# Binder substitutions against a Mycolicibacterium OsmC family protein

Target, an OsmC family protein from Mycolicibacterium: MRRTPAVWGIQLSSLRLELEVDFDLRGFLDLDDSVRPGAKQIRVRVHVSSPTASVEQLHDLTDAVQERSPIRDTLANPVDVATTLVTQLP

Starting minibinder: EKETITFSARQDPDDPNRVRFHGTLTQNSDGLDFALALERAYKHAMKRMDAAGGRVKFRTLEKVEERLEKKGGDPPVDVEVDEKIEE

Predicted starting complex, target first:
């Protein structure tokens, strides 16, 4: 079940999301096998304003929205990835 | 109604092996959908990182080849990408 500001009864007047992602180029560019290729860290900064909500309400809303984000959850937790090679038989 | 998306990639000045991708998504309108905006921000960041990764690899290979010809040199990557998208 998806949660939104309207479900929480909170009106937002502005929203700005900043995302930063760090990579180690030794892994990203395949220069060092001991360094994994993926992102080292993802950081999110949320800038939000509301004519009616308190800071605590905005904090709770932000936590709830982040917790239920499918993409954030996929990035933040291990995901089993199975690969099957399918070729044409000679 | 207006949504602004920015994207940049910069080599970390303190660590030449690190590239930092930075993206923003801004919405200034009534009826904002925080959950949707968050998902779109993640999606845009992932899409831009994938596209920028190709440009980073290309620039890195050119600089490595140049350094081999000069027999030396330090940061292997010099990345600078700026984008702004309005919808």
């Amino acid at each position: 079940m998806r949660r939104t500001p309207a479900v929480w009864g909170i009106q937002l007047s502005s929203l700005r999301l900043e995302l930063e992602v760090d990579f180690d180029l030794r892994g990203f560019l395949d220069l060092d096998d001991s360094v994994r290729p993926g992102a080292k860290q993802i950081r999110v900064r949320v800038h939000v304003s509301s004519p009616t909500a308190s800071v605590e309400q905005l904090h709770d809303l932000t936590d709830a929205v982040q917790e239920r984000s499918p993409i954030r959850d996929t990035l933040a937790n291990p995901v089993d990835v199975a690969t099957t090679l399918v070729t044409q038989l000679p | 109604e207006k949504e602004t998306i920015t994207f940049s990639a910069r080599q970390d000045p303190d660590d030449p092996n690190r590239v930092r991708f930075h993206g923003t998504l801004t919405q200034n309108s009534d009826g904002l959908d925080f959950a949707l905006a968050l998902e779109r921000a993640y999606k845009h960041a992932m899409k831009r990182m994938d596209a920028a990764g190709g440009r980073v690899k290309f620039r890195t290979l050119e600089k490595v080849e140049e350094r081999l010809e000069k027999k030396g040199g330090d940061p292997p990557v010099d990345v600078e990408v700026d984008e702004k998208i309005e919808e």

All structures and binding outcomes here come from computation, not measurement.

## p.Arg18Thr

What is the predicted binding verdict on the binder substitution p.Arg18Thr?

Result: Favorable: stronger binding. On the binder's second strand, Arg18 sits near target Lys40, a like charge. Threonine hydrogen-bonds to that lysine, which also gains a salt bridge with binder Asp15. Relief of repulsion is the likely benefit. This mutant becomes the incumbent, the design to beat.

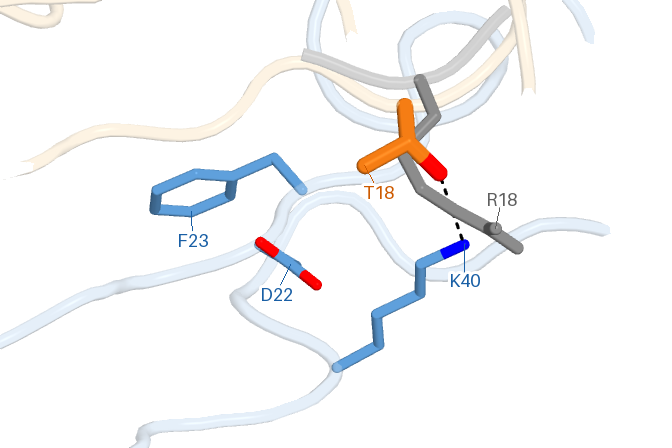
p.Arg18Thr (old side chain gray, new orange) beside target Asp22, Phe23 and Lys40 (blue). Dashes in these pictures mark polar contacts in a single prediction; the text goes by what most predictions agree on, which may be fewer bonds.

## p.Glu39Gln + p.Tyr42Asn

Is predicted binding diminished in this mutant?

Result: Yes, greatly. In the incumbent's first helix, Glu39 hydrogen-bonds to target Ser69, while Tyr42 lies against target Leu19, Val44, Ile71 and Arg72 and hydrogen-bonds to Gln66. The mutant cannot be placed reliably, and neither substitution can be blamed alone.

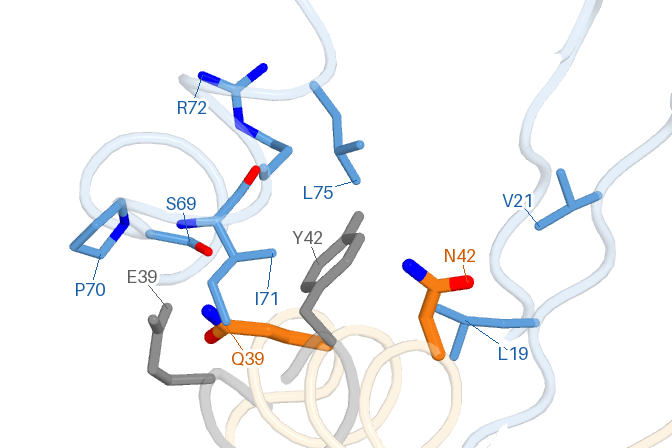
p.Glu39Gln + p.Tyr42Asn overlaid on the incumbent's pose, near target Leu19, Ser69 and Ile71.

## p.Ala35Leu

What affinity change is expected for p.Ala35Leu?

Result: A decrease. The helix alanine grazes target Val65; leucine instead grazes Ile71 and Leu75. The binder shifts, losing its backbone bond to target Leu15 and packing on Leu12 and Ser14. The extra bulk probably does not fit.

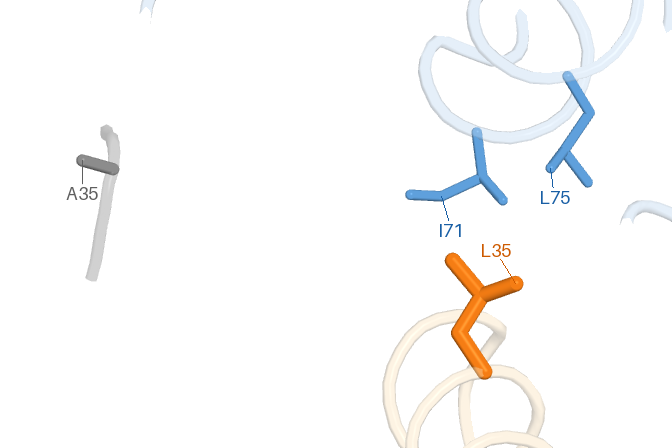
p.Ala35Leu near target Ile71 and Leu75, with the old binder overlaid on the new pose.

## p.Phe21His + p.Glu39Lys

Is complex formation predicted to be favored or disfavored by this pair?

Result: Neither. Binder His21 keeps the strand's backbone bond to target Val21 and packing on Phe23, but loses Phe28. Binder Lys39 gives up the hydrogen bond to target Ser69, suggesting that bond is dispensable. The incumbent stays.

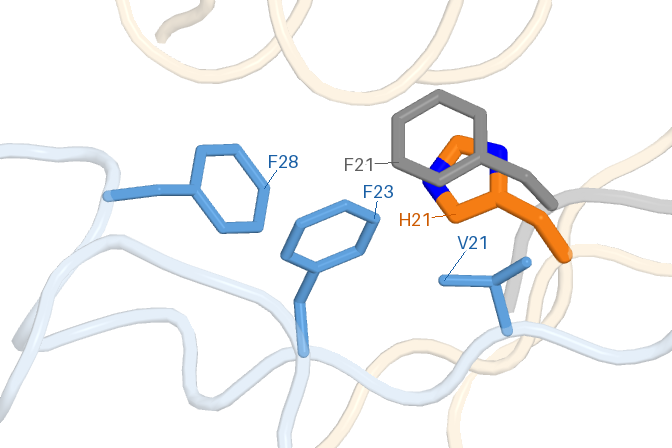
p.Phe21His beside target Val21, Phe23 and Phe28.

## p.Tyr42Asp + p.Met49Phe

Does this pair leave predicted binding better or worse than the incumbent's?

Result: Far worse. No trustworthy pose emerges. Binder Met49, on the helix, had touched target Val21. Its replacement may contribute, but trading Tyr42 for a small polar residue in hydrophobic surroundings is again the suspect.

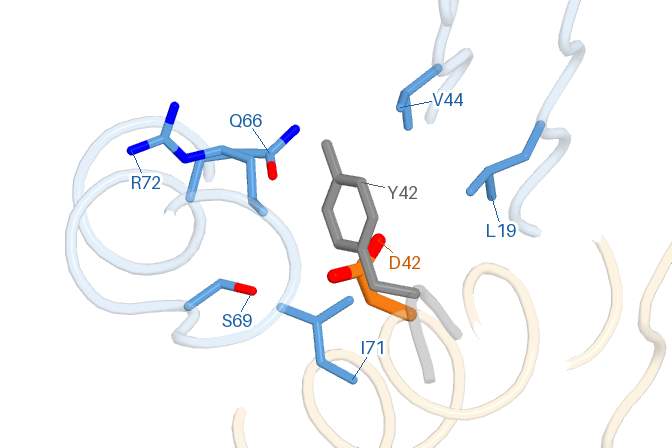
p.Tyr42Asp overlaid on the incumbent's pose, near target Val44, Gln66 and Ile71.

## p.Val19Leu + p.Leu25Val

Does this mutant weaken or strengthen the modelled association?

Result: It strengthens it. Both strand positions keep their backbone bonds, to target Phe23 and Leu17 respectively. The longer binder Leu19 reaches target Phe28 as well as Leu25, plausibly improving hydrophobic packing, though credit cannot be divided. This is the new incumbent.

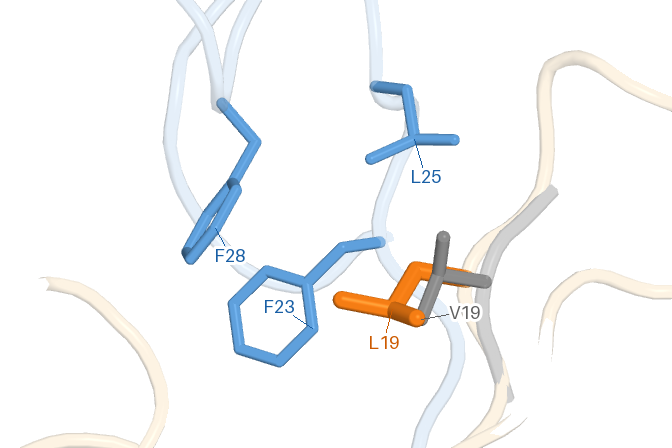
p.Val19Leu beside target Phe23, Leu25 and Phe28.

## p.Lys43Glu

What is the predicted binding verdict on p.Lys43Glu?

Result: Favorable: stronger binding. The helix lysine rests against target Ile71, whereas glutamate hardly reaches it, and some packing disappears elsewhere. Charge reversal may matter, but the contacts do not explain the gain. The substitution is kept.

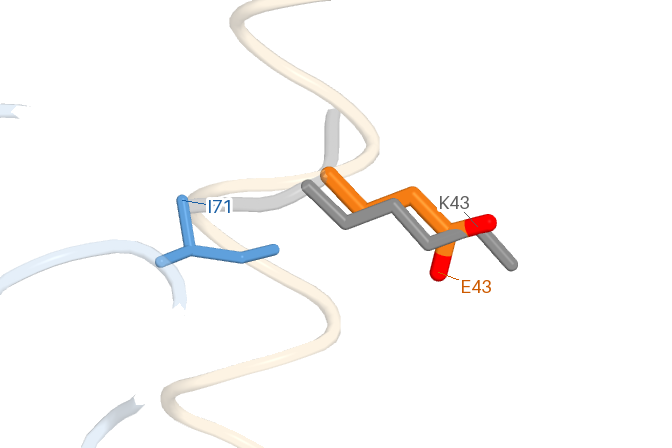
p.Lys43Glu beside target Ile71.

## p.Gln11Met + p.Phe34Thr

Is predicted binding diminished in this mutant?

Result: Yes, sharply. Position 11, on the binder's first strand, touches target Leu25 either way. On the helix, Phe34 nestles among target Leu12, Leu15, Val46, Leu61, Thr62 and Val65; threonine only brushes Leu17, and the binder shifts. A polar, branched side chain may suit this hydrophobic pocket poorly, though it is not tested alone.

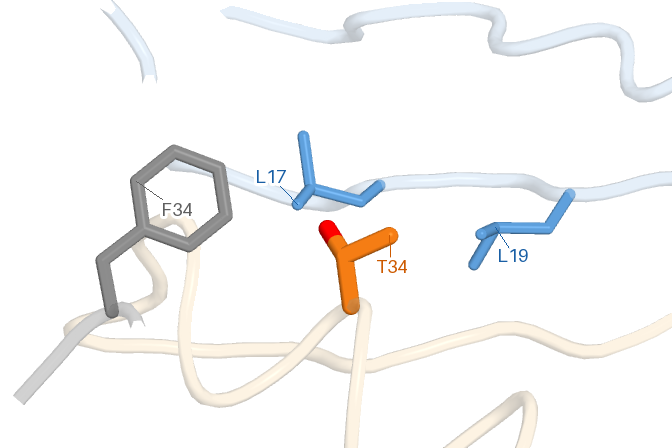
p.Phe34Thr near target Leu17 and Leu19, with the old binder overlaid on the new pose.

## p.Phe34Ala + p.Leu38Asn

What affinity change is expected for this pair?

Result: An increase. Binder Ala34 still touches target Leu12 and Leu61, so the ring is not indispensable. Binder Asn38 loses leucine's contact with target Leu17 but keeps Val65 and hydrogen-bonds to Gln66. Binder Gln27 and Asn28 gain hydrogen bonds to target Ser14. Together, the smaller side chains may let the helix settle closer. Both are kept.

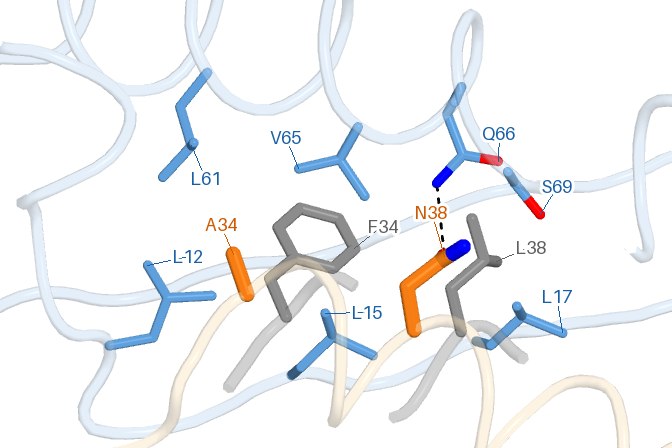
p.Phe34Ala + p.Leu38Asn among target Leu12, Leu61, Val65 and Gln66.

## p.Gly23Ala

Is complex formation predicted to be favored or disfavored by p.Gly23Ala?

Result: Neither. This strand position bonds to target Leu19 through its backbone, which alanine does equally well. Packing elsewhere rearranges without evident benefit, and glycine stays.

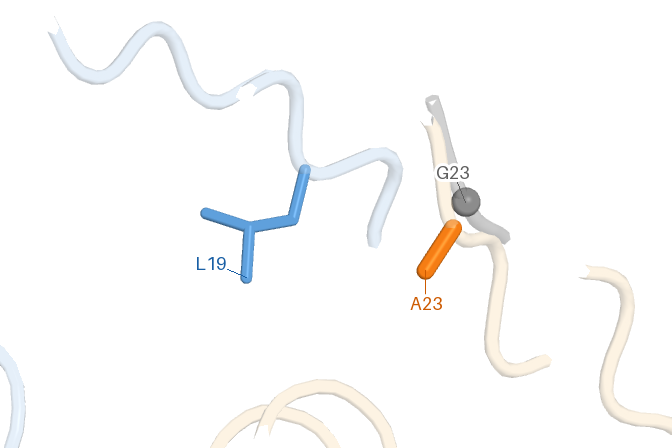
p.Gly23Ala beside target Leu19.

## p.Gly31Asn + p.Gly53Met

Does this pair leave predicted binding better or worse than the incumbent's?

Result: Neither; it looks about equal. Both glycines scarcely meet the target. Asparagine in the binder's loop now touches target Gln11, and methionine on the helix reaches target Phe23 and Phe28, while binder Val56 loses that Phe28 contact. Neither substitution is kept.

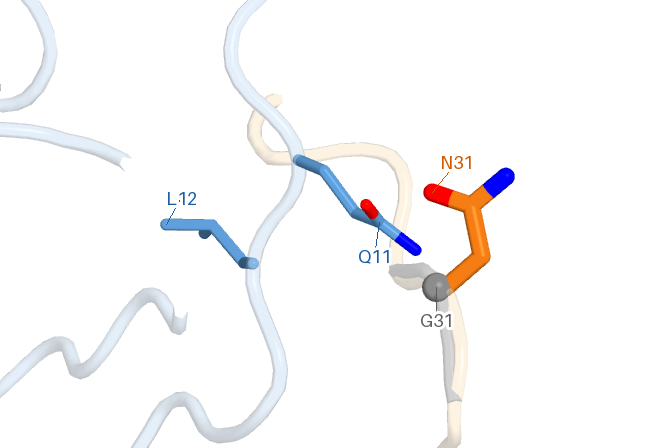
p.Gly31Asn beside target Gln11 and Leu12.

## p.Val25Ala

Does p.Val25Ala weaken or strengthen the modelled association?

Result: It weakens it. The backbone bond to target Leu17 survives, although binder Val56 loses target Phe28. That loss also occurs in harmless mutants, so contacts explain little. Alanine's lower strand propensity is a possible cause. Valine stays.

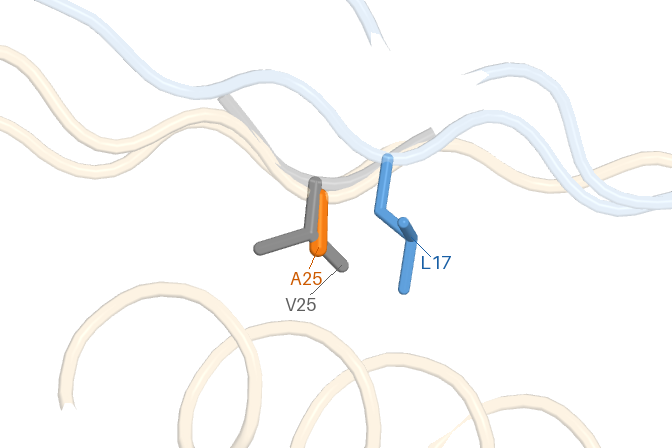
p.Val25Ala beside target Leu17.

## p.Thr18Leu

What is the predicted binding verdict on p.Thr18Leu?

Result: Indifferent: no real change. Leucine still packs against target Asp22 but cannot hydrogen-bond to Lys40. The earlier gain therefore probably owes more to removing arginine than to threonine's hydroxyl. Threonine stays.

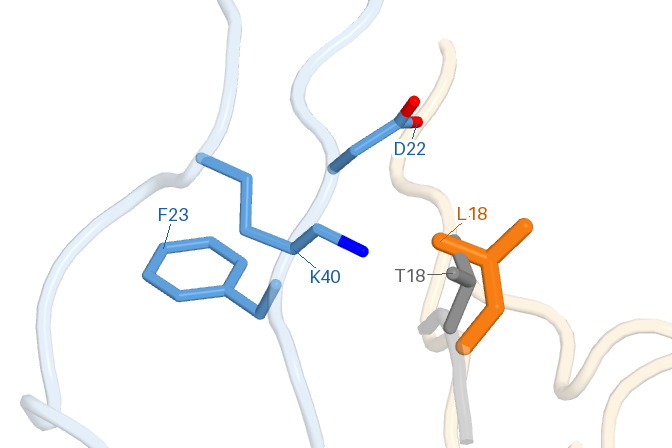
p.Thr18Leu beside target Asp22, Phe23 and Lys40.

## p.Gly31His + p.Met46Phe

Is predicted binding diminished in this mutant?

Result: No, it is about unchanged. Binder His31 touches target Gln11. On the helix, Phe46 keeps methionine's contacts with target Leu19 and Leu75 and adds Val21. Either hydrophobic residue appears adequate, and the incumbent stands.

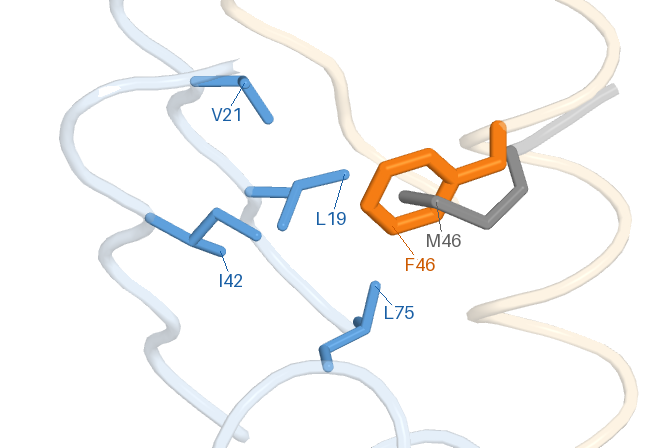
p.Met46Phe among target Leu19, Val21 and Leu75.

## p.Asn17Ala + p.Gly31Asn

What affinity change is expected for this pair?

Result: None to speak of. In the binder's loops, Ala17 loses packing on target Arg26 but retains the backbone bond to Leu25, apparently the more useful contact. Binder Asn31 again meets target Gln11. Neither is kept.

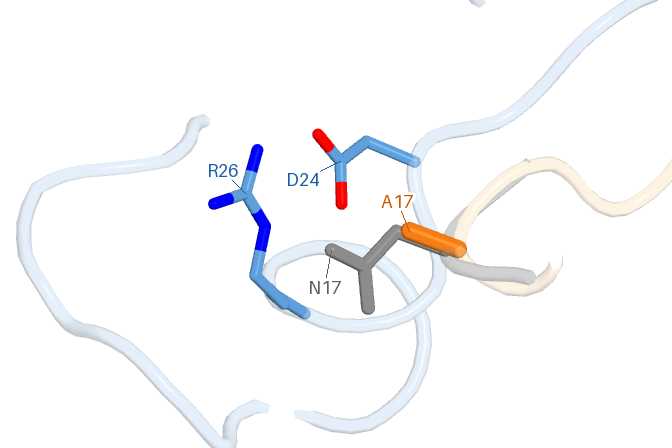
p.Asn17Ala beside target Asp24 and Arg26.

## p.Tyr42Leu

Is complex formation predicted to be favored or disfavored by p.Tyr42Leu?

Result: Disfavored. Leucine retains target Leu17 and Ile71 but loses Val44, Arg72, Leu75 and the hydrogen bond to Gln66. This single substitution suggests that hydrophobicity is not enough: tyrosine's reach and hydroxyl probably count too. Tyrosine stays.

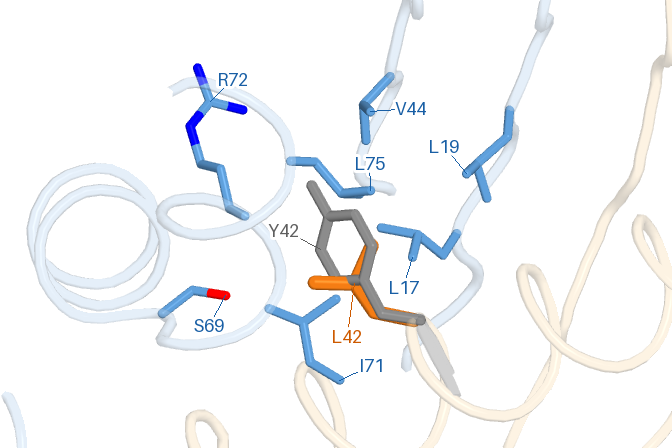
p.Tyr42Leu among target Leu17, Val44, Ile71, Arg72 and Leu75.

## p.Gly31Gln

Does p.Gly31Gln leave predicted binding better or worse than the incumbent's?

Result: Neither. Like asparagine and histidine, glutamine touches target Gln11 without apparent benefit, while binder Gln27 loses its hydrogen bond to target Ser14. Glycine stays.

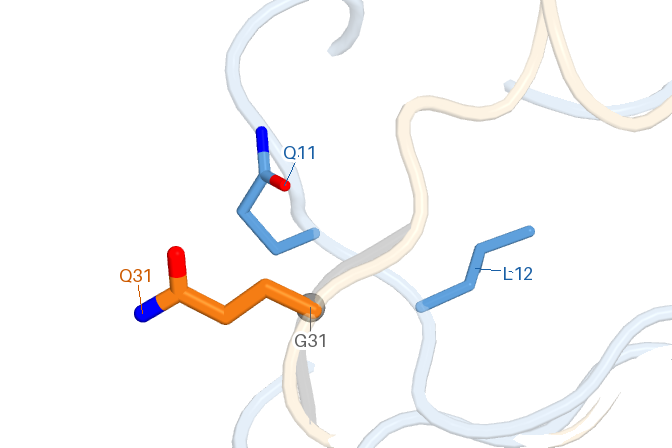
p.Gly31Gln beside target Gln11 and Leu12.

## What the target wants

The best design carries p.Arg18Thr + p.Val19Leu + p.Leu25Val + p.Phe34Ala + p.Leu38Asn + p.Lys43Glu. It is predicted to bind far better than the start, with a confidently modelled interface.

Final sequence: EKETITFSARQDPDDPNTLRFHGTVTQNSDGLDAALANERAYEHAMKRMDAAGGRVKFRTLEKVEERLEKKGGDPPVDVEVDEKIEE

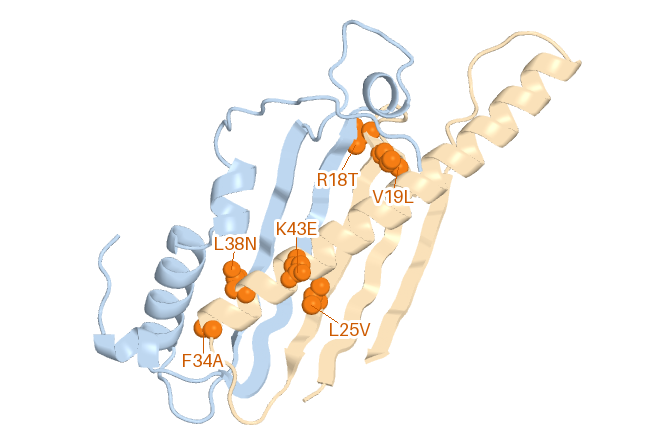
The final complex, target pale blue and binder pale orange, with side chains that differ from the start as orange spheres.

The predictions favor a binder strand that pairs backbone to backbone with the target, with the flanking loops extending this from target Leu12 to Leu25. On that strand they favor an uncharged residue at binder position 18, near target Lys40, and leucine at 19 combined with valine at 25.

On the binder's helix, they favor Tyr42 spanning the hydrophobic patch around target Ile71 and hydrogen-bonding to Gln66. They also favor Ala34 together with Asn38, a small residue at 35, and glutamate over lysine at 43. Methionines at 46 and 49 cover target Leu19, Leu75, Val21 and Phe23, while loop position 31 appears tolerant.

The predictions argue against arginine at binder position 18, alanine at 25, leucine at 35 and smaller replacements for Tyr42. Threonine at 34 is also suspect, though seen only alongside another substitution.